Biochemist: The target is a carrier domain-containing protein from Actinomycetes: MPDATLTAELKDYLESEALIRFGEEITEDTDLFKAGVLDSFGYIALMNHLHERYGVELGEELLDSVRVSLRAIVELVEASAVPSAAHGEDGR

The starting antibody Fv, numbered sequentially along each chain, is: VH: QVQLQQPGAELVKPGASVKLSCKASGYTFTGNTMHWVKQRPGRGLEWIGRIYPESGLAKYNEKFKSKATLTVDKPSSTAYMQLSSLTSEDSAVYYCARGPEDLFILDLYWGQGTTLTVSS VL: QAVVTQESALTTSPGETVTLTCRSSTGAVTIYNYPNWVQEKPDHLFTGLIGGTSNRAPGVPARFSGSLIGDKAALTITGAQTEDEAIYFCALLVGTTLVFGGGTKLTVL

Predicted complex (target, then binder):
């Protein structure tokens, strides 16, 4: 299980800001976009949120290919948080 | 063909409430966010908020939280905005606008607007 | 509250190239602000032109192009025409909130 704090933060975002209602039918593995519970505006806003809050770097192609489930989003954020020794230690 | 039908005008008295409608057709109403925008002369456009018809949940611009209430009626594919405690500051043109349909065509589709006049 | 700023008015002539800009009080405008451009013609006729920085809506003439220039979003009309006389609004996504600029009145003489 990915970081429980991060998962809770992103679930709260999806419910309150992207206007999704999690329950028995919508789970951590549900593809929110393909299941029709997240529209294209919500998808766009989610990608912006991931960039602003967590530093996720997204290319145009990535916007089309990101699997949109709570689990996948958490994994994407965790992968973006991997320390970048070439970038993060410049100290300048 | 996408259409967002709004009444052309509403005339109301100060202190009253009004419920503005936006009837959608030509697309899947429940699968697309509906936005509401206020336009006053010389004031530009102000985003009021959005509602996702499938869930019925809405997000508001803080400026409008105590003024506007967004709802939908799924069977009629109609979005509503109720404005309360009307004053002359509420006189404006109000638009509904459908959010982007897919990621490659990222434009809002606008209704023709309802001109609201709050006058004694 | 984020403030989005546009030129209040610009004047151009038929055949000329004109560029409208859109600045954010929160910092440089990027693709993550999802810049949108909307044209308003008389009698409140709103038409979406550009979404996601540079993606032209169907049916919008090729003379309209969108881009990022420096810290701003930009709408360029290459070879302006008299029918392009309109008010142009930009909208930026800031967080989950859509913020409109004040609009640029374009006069084509």
């Amino acid at each position: 299980m990915p970081d429980a704090t991060l998962t809770a933060e992103l679930k709260d975002y999806l419910e309150s800001e992207a206007l999704i209602r999690f329950g028995e039918e919508i789970t951590e593995d549900t593809d929110l976009f393909k299941a029709g519970v997240l529209d294209s505006f919500g998808y766009i806003a989610l990608m912006n949120h991931l960039h602003e809050r967590y530093g996720v770097e997204l290319g145009e192609e990535l916007l089309d290919s990101v699997r949109v489930s709570l689990r996948a989003i958490v994994e994407l954020v965790e992968a973006s948080a991997v320390p970048s020794a070439a970038h993060g230690e410049d100290g300048r | 063909q996408v259409q967002l039908q709004q009444p052309g005008a509403e005339l109301v008295k100060p202190g009253a409430s009004v419920k503005l409608s936006c009837k959608a057709s030509g697309y899947t109403f429940t699968g697309n966010t509906m936005h509401w925008v206020k336009q006053r002369p010389g004031r530009g456009l102000e985003w009021i908020g959005r509602i996702y018809p499938e869930s019925g949940l809405a997000k508001y611009n803080e400026k409008f939280k105590s003024k506007a209430t967004l709802t939908v009626d799924k069977p009629s594919s109609t979005a509503y905005m109720q404005l309360s405690s009307l004053t002359s500051e509420d006189s404006a043109v109000y638009y509904c606008a459908r959010g982007p349909e897919d990621l490659f065509i990222l434009d809002l589709y606008w209704g023709q607007g309802t001109t609201l006049t709050v006058s004694s | 509250q984020a403030v989005v700023t546009q030129e209040s008015a610009l004047t151009t002539s038929p055949g000329e190239t004109v560029t409208l800009t859109c600045r954010s009080s929160t910092g440089a405008v990027t693709i993550y602000n999802y810049p949108n451009w909307v044209q308003e013609k008389p009698d409140h006729l709103f038409t979406g032109l550009i979404g996601g920085t540079s993606n032209r809506a169907p049916g919008v003439p090729a003379r309209f192009s969108g881009s990022l220039i420096g810290d701003k979003a930009a709408l360029t009309i290459t070879g302006a025409q008299t029918e392009d006389e309109a008010i142009y609004f930009c909208a930026l996504l800031v967080g989950t909130t859509l913020v409109f600029g004040g609009g640029t009145k374009l006069t084509v003489l």

Structural biologist: All the structures and binding outcomes here are computer predictions, not measurements.

Biochemist: Can I order VL Leu93Val without worrying about losing binding?

Structural biologist: Yes, predicted binding holds steady. The shorter valine still touches the target's Phe41 and Ala45 but no longer reaches Ile44, so that contact seems dispensable. The starting design remains the current lead.

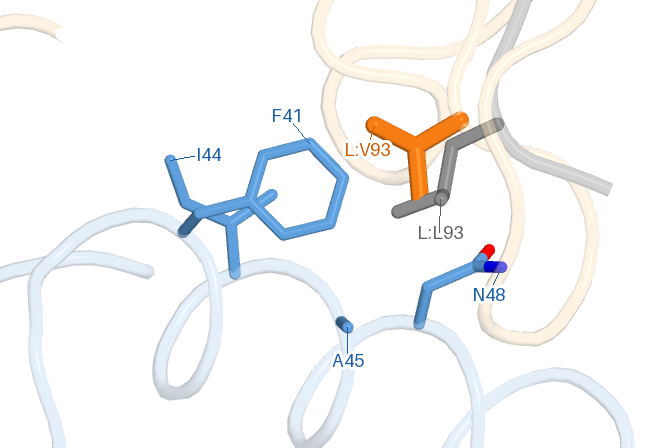
VL Leu93Val, with the old side chain gray, the new one orange, and target Phe41, Ile44, Ala45 and Asn48 blue. Throughout, dashed lines are the polar contacts of just the one model drawn; the text goes by what most predictions agree on, which may be fewer bonds.

Biochemist: Is the mutant combining VH Tyr52Arg and Ala58Tyr with VL Tyr32Met and Gly95Val a downgrade?

Structural biologist: Yes, a severe predicted downgrade. In the lead, VH Tyr52 lies against target Leu19, Val37 and Asp39, while VL Tyr32 and Gly95 hydrogen-bond to target Leu58 and Asn48, respectively. The mutant cannot be placed reliably on the target, so I can't describe its contacts or blame one change.

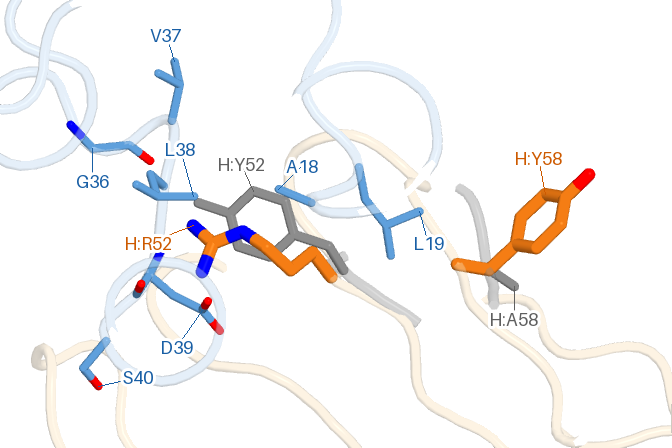
VH Tyr52Arg and Ala58Tyr laid onto the earlier pose, with target Leu19, Gly36, Val37 and Asp39.

Biochemist: Give me a call on VH Glu54Tyr: keep, cut, or indifferent?

Structural biologist: Keep; predicted binding improves. This CDR-H2 glutamate has no lasting contact, whereas tyrosine rests on target Val37. Covering that hydrophobic side chain with a ring probably helps. This becomes the current lead.

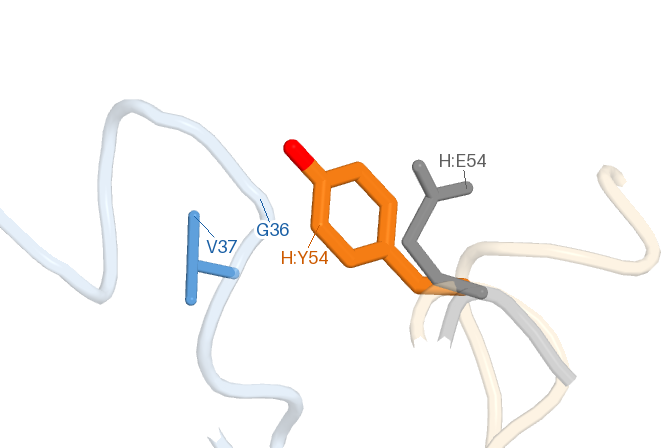
VH Glu54Tyr with target Gly36 and Val37.

Biochemist: Can I add VH Tyr52Asn without losing binding?

Structural biologist: Yes, binding is expected to improve, and the change carries forward. Tyrosine hydrogen-bonds to the backbone of target Gly36. Asparagine instead bonds to the backbones of Ala18, Leu19 and Val37, while staying against Leu19. A compact amide that both donates and accepts hydrogen bonds seems to suit this exposed backbone, even though VL loses its bonds to target Asn48 and Leu58.

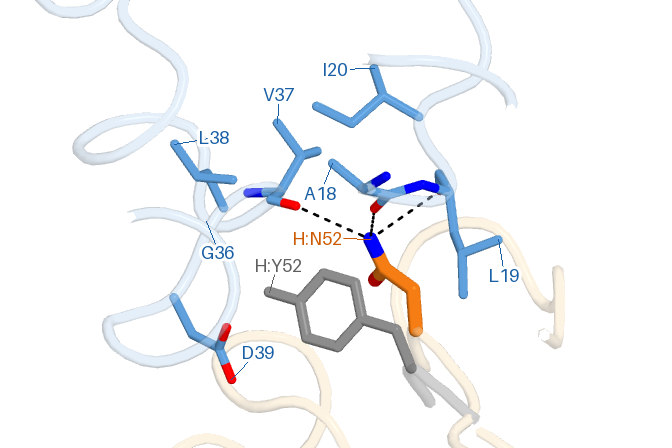
VH Tyr52Asn with target Ala18, Leu19, Gly36 and Val37.

Biochemist: Should I consider VH Gly31Arg with VL Tyr32Phe a downgrade?

Structural biologist: No, a predicted upgrade, and the new lead. In CDR-H1, glycine only grazes the target, while arginine hydrogen-bonds to its Lys34 backbone and lies against Gly36. In CDR-L1, phenylalanine gives up tyrosine's hydrogen bond to target His51 but still touches that residue, and its backbone bonds to Asn48. Either change could supply the gain.

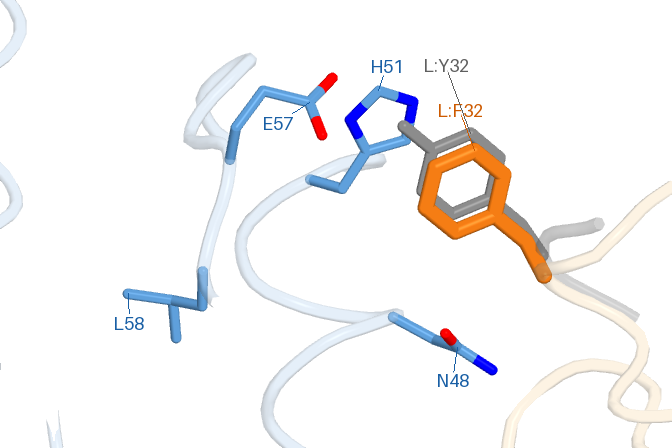
VL Tyr32Phe with target Asn48, His51 and Leu58.

Biochemist: Keep, cut, or indifferent on VL Tyr34Leu?

Structural biologist: Cut; modelled binding worsens. Both side chains touch target Ile44, so the local contact doesn't explain it. The cost may be indirect, since VH Asn52 loses its bond to target Ala18 and VH Pro100 no longer rests on target Ser40.

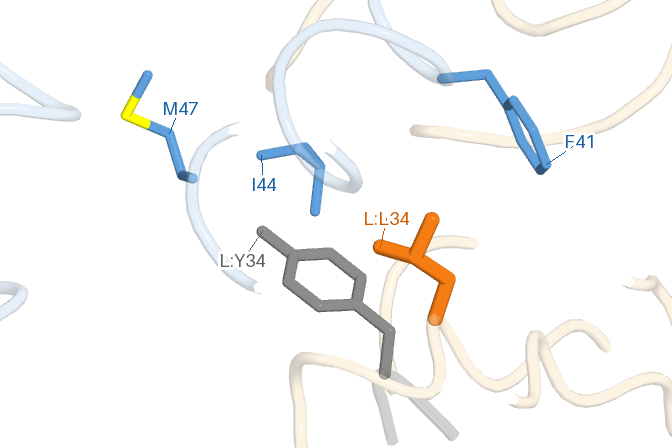
VL Tyr34Leu with target Phe41, Ile44 and Met47.

Biochemist: Is VH Leu106Gln safe to order?

Structural biologist: No, predicted binding drops sharply. This CDR-H3 leucine sits against target Phe41, and glutamine finds no stable partner. A polar amide is probably a poor replacement for hydrocarbon beside that aromatic ring.

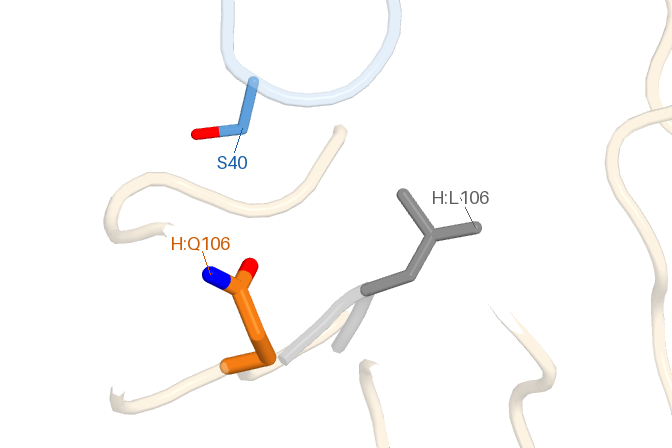
VH Leu106Gln with target Ser40, the old binder laid onto the new pose.

Biochemist: Would VH Ile51Thr, Pro100Val and Leu106Trp plus VL Phe32Leu be a step down from the current lead?

Structural biologist: Yes, a predicted step down. VH Trp106 still meets target Phe41, but VH Val100 trades proline's packing on Ser40 and Phe41 for a backbone bond to Ser40. VL Leu32 gains target Leu58 and loses the bond to Asn48, while VH position 51 stays marginal. Their separate effects are unresolved.

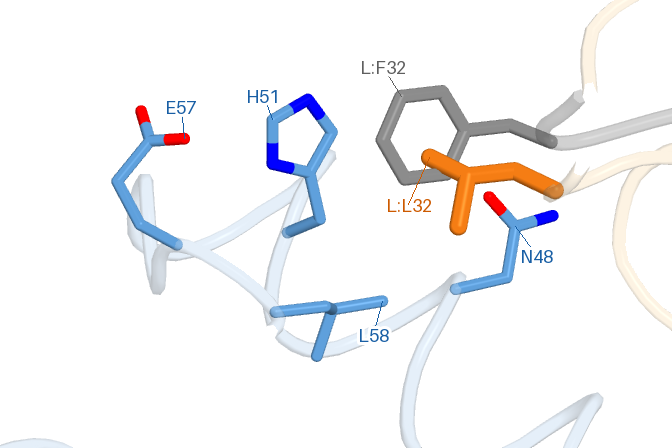
VL Phe32Leu with target Asn48, His51 and Leu58.

Biochemist: What's your call on VH Gly99Asn?

Structural biologist: Cut; computed binding weakens. Glycine only brushes target Asp39, and asparagine reaches Phe41, but the neighbouring contacts shift. VH Glu101 loses its backbone bond to target Ser40, and VH Pro100 swaps packing there for a bond. In this lead, fitting the side chain may unsettle CDR-H3.

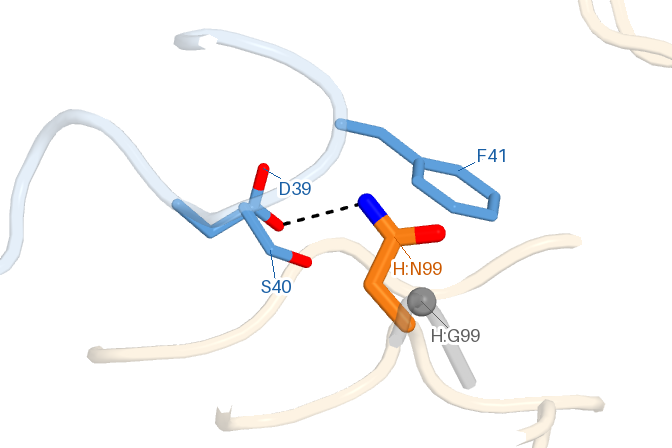
VH Gly99Asn with target Asp39, Ser40 and Phe41.

Biochemist: Can I order VH Thr33Ser with VL Leu93Phe and retain binding?

Structural biologist: No, binding is predicted to drop. Serine preserves threonine's hydrogen bonds to target Asp39, and phenylalanine adds Ala45 to the Phe41 contact. However, bonds to target Ala18 and Asn48 disappear elsewhere. The larger ring may nudge the interface, though this pair doesn't isolate it.

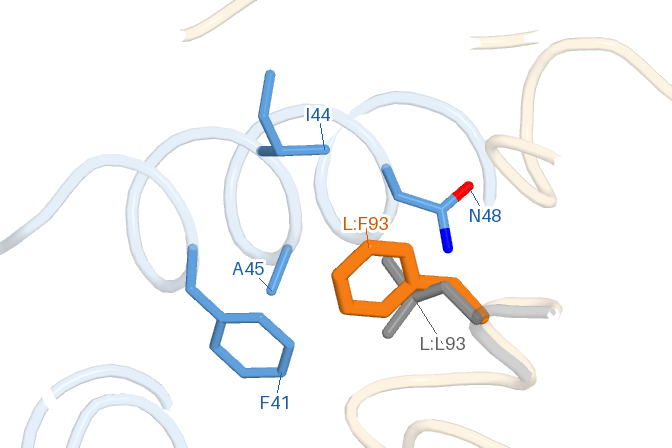
VL Leu93Phe with target Phe41, Ile44, Ala45 and Asn48.

Biochemist: Does VH Ser55Val count as a downgrade?

Structural biologist: Yes, a large one in the predictions. Serine hydrogen-bonds to the backbone of target Leu19, and its own backbone bonds to Arg21. Valine has no hydroxyl and hardly meets either residue, which suggests the small polar side chain anchors this part of CDR-H2.

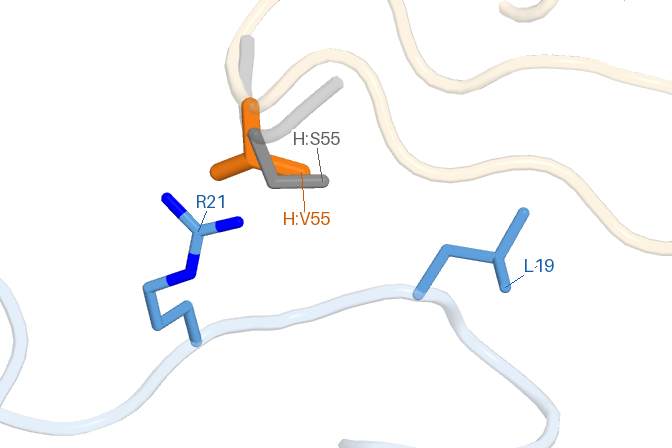
VH Ser55Val with target Leu19 and Arg21.

Biochemist: And VH Asn32Tyr: keep, cut, or indifferent?

Structural biologist: Indifferent; predicted binding is flat. Either residue only skims target Asp39, so the ring apparently has little to gain. The current lead stands.

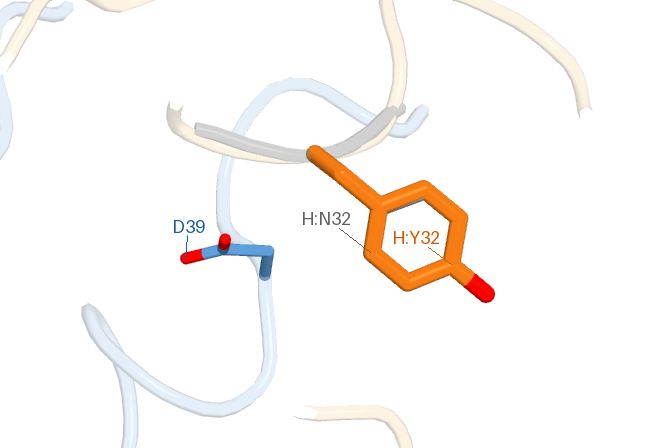
VH Asn32Tyr with target Asp39.

Biochemist: Could I order VH Lys59Gln with VL Phe32Trp without sacrificing binding?

Structural biologist: No, expected binding falls steeply. Glutamine replaces lysine's salt bridge to target Glu17 with a hydrogen bond. Tryptophan leaves target Asn48 and His51 for Leu58. Both the lost charge pairing and the bulkier ring could contribute.

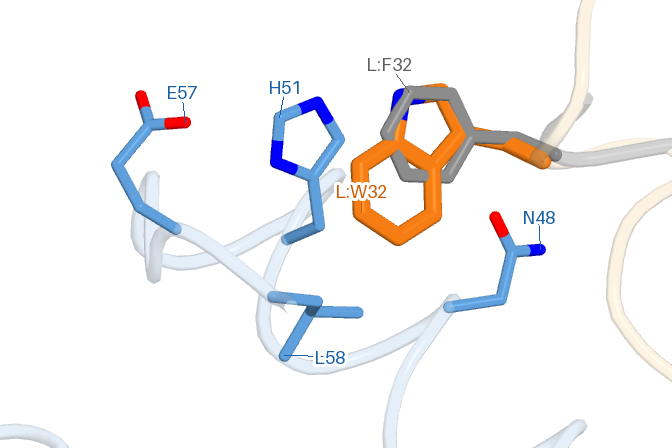
VL Phe32Trp with target Asn48, His51 and Leu58.

Biochemist: Is VH Thr33Ser, Gly99Asn and Asp107Val together with VL Tyr34Leu a downgrade?

Structural biologist: No, a predicted upgrade, and all four changes enter the current lead. VH Asn99 now hydrogen-bonds to target Asp39 and nestles against Asp39 and Phe41, while VH Ser33 keeps its Asp39 bonds. VL Leu34 touches target Phe41 as well as Ile44. VH Leu108 also meets Phe41, as VH His35 and Arg50 let go of it. VH position 107 has no persistent target contact before or after.

VH Gly99Asn and VL Tyr34Leu each lower predicted binding alone, so the changes seem to depend on one another, perhaps through repacking around Phe41. No single one earns the credit.

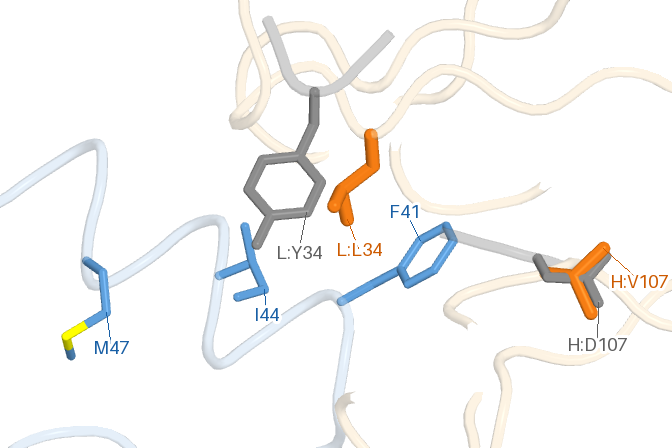
VL Tyr34Leu and VH Asp107Val with target Phe41, Ile44 and Met47.

Biochemist: Give me a call on VH Leu108Arg.

Structural biologist: Cut; modelled binding is much worse. Leucine lies against target Phe41, whereas arginine holds no contact. VH His35 and Arg50 return to that ring without making up the loss. A charge is probably unwelcome in this hydrophobic cluster.

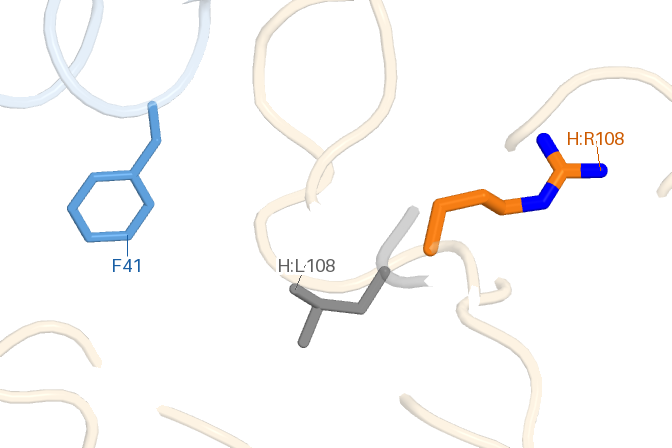
VH Leu108Arg with target Phe41.

Biochemist: Can I safely order VH Asn99Tyr?

Structural biologist: No, predicted binding declines. Tyrosine keeps target Phe41 but loses the Asp39 bond. Its bulk may also displace neighbours, since VH Pro100 and Leu106 come off Phe41, and VH Leu103 comes off target Ile44.

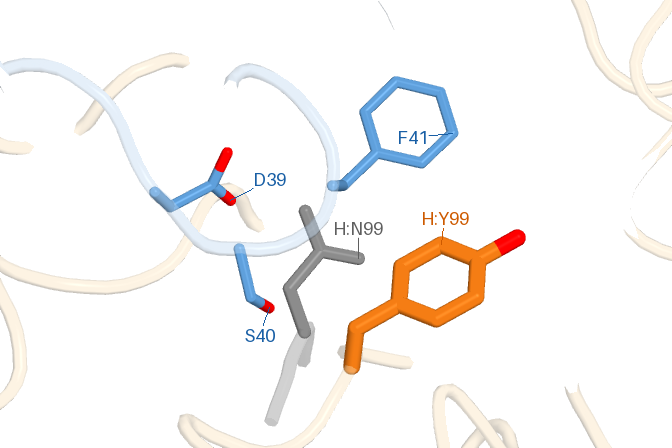
VH Asn99Tyr with target Asp39, Ser40 and Phe41.

Biochemist: Would VH Arg50Val with VH Leu103Ala be a downgrade?

Structural biologist: Yes, a major predicted downgrade. Valine gains target Phe41 but forfeits arginine's bond to the Glu17 backbone. VH Leu103 spans target Phe33, Ser40, Tyr43, Ile44 and Leu63, a largely hydrophobic patch that alanine scarcely reaches. Either loss could matter.

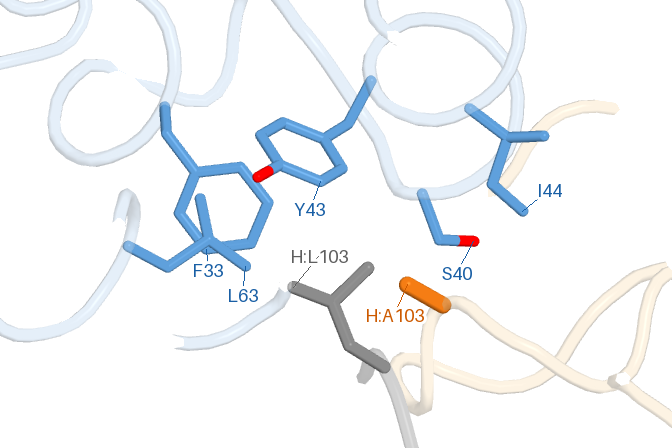
VH Leu103Ala with target Phe33, Ser40, Tyr43, Ile44 and Leu63.

Biochemist: Keep, cut, or indifferent on VL Phe32Leu alone?

Structural biologist: Cut; computed binding worsens greatly. Leucine retains target Asn48 and even adds His51 and Leu58, so the contacts don't account for the drop.

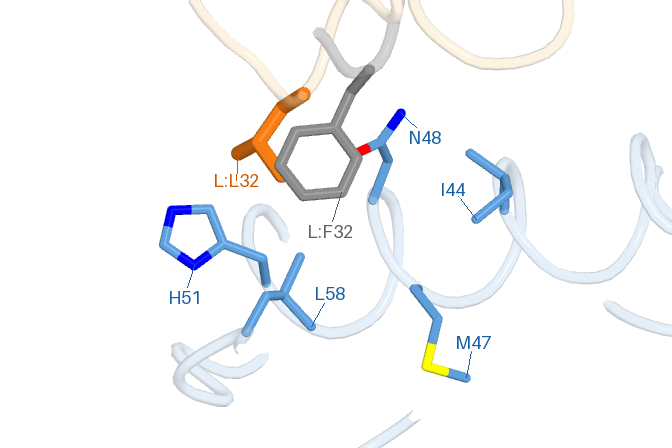
VL Phe32Leu with target Ile44, Met47, Asn48, His51 and Leu58.

Biochemist: Which design comes out best overall?

Structural biologist: The current lead, carrying VH Gly31Arg, Thr33Ser, Tyr52Asn, Glu54Tyr, Gly99Asn and Asp107Val, with VL Tyr32Phe and Tyr34Leu. Its predicted binding is far better than the starting design's, and its interface is modelled with confidence.

Its sequence is: VH: QVQLQQPGAELVKPGASVKLSCKASGYTFTRNSMHWVKQRPGRGLEWIGRINPYSGLAKYNEKFKSKATLTVDKPSSTAYMQLSSLTSEDSAVYYCARNPEDLFILVLYWGQGTTLTVSS VL: QAVVTQESALTTSPGETVTLTCRSSTGAVTIFNLPNWVQEKPDHLFTGLIGGTSNRAPGVPARFSGSLIGDKAALTITGAQTEDEAIYFCALLVGTTLVFGGGTKLTVL

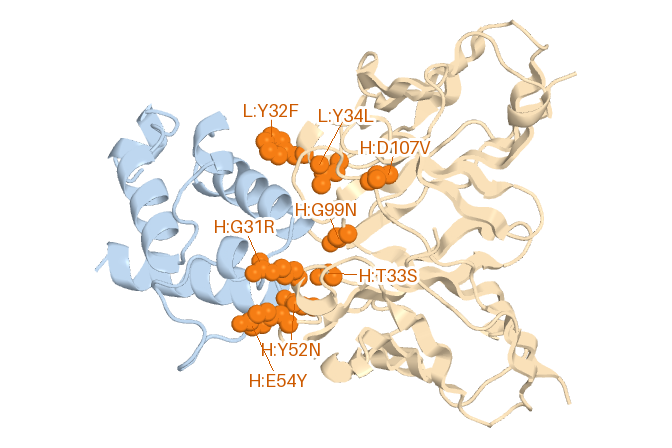
The whole final complex, with the target pale blue, the binder pale orange, and side chains that differ from the start as orange spheres.

Biochemist: So what does this target want from a binder?

Structural biologist: The predictions favor hydrophobic side chains around the helix bearing target Phe41 and Ile44. VH Pro100, Leu106 and Leu108 and VL Leu34, Leu93 and Leu98 surround Phe41, while VH Leu103 covers the patch around Tyr43 and Ile44. Near target Asn48, they favor phenylalanine over leucine at VL position 32.

In and around the target's loops, they favor compact hydrogen-bonding residues: VH Asn52 and Ser55 for the backbone around Leu19, and VH Ser33 and Asn99 for Asp39. VH Tyr54 supplies a ring against target Val37, VH Lys59 pairs with target Glu17, and VH Arg31 and Arg50 reach the target's backbone.

They argue against polar or charged replacements for VH Leu106 and Leu108, valine at VH position 55, and a bulky ring at VH position 99. Replacing VH Arg50, Lys59 or Leu103 also looks risky, though that evidence comes from paired changes. VH Asn99 and VL Leu34 are favored only in combination, alongside VH Ser33 and Val107, so those are best carried as a set.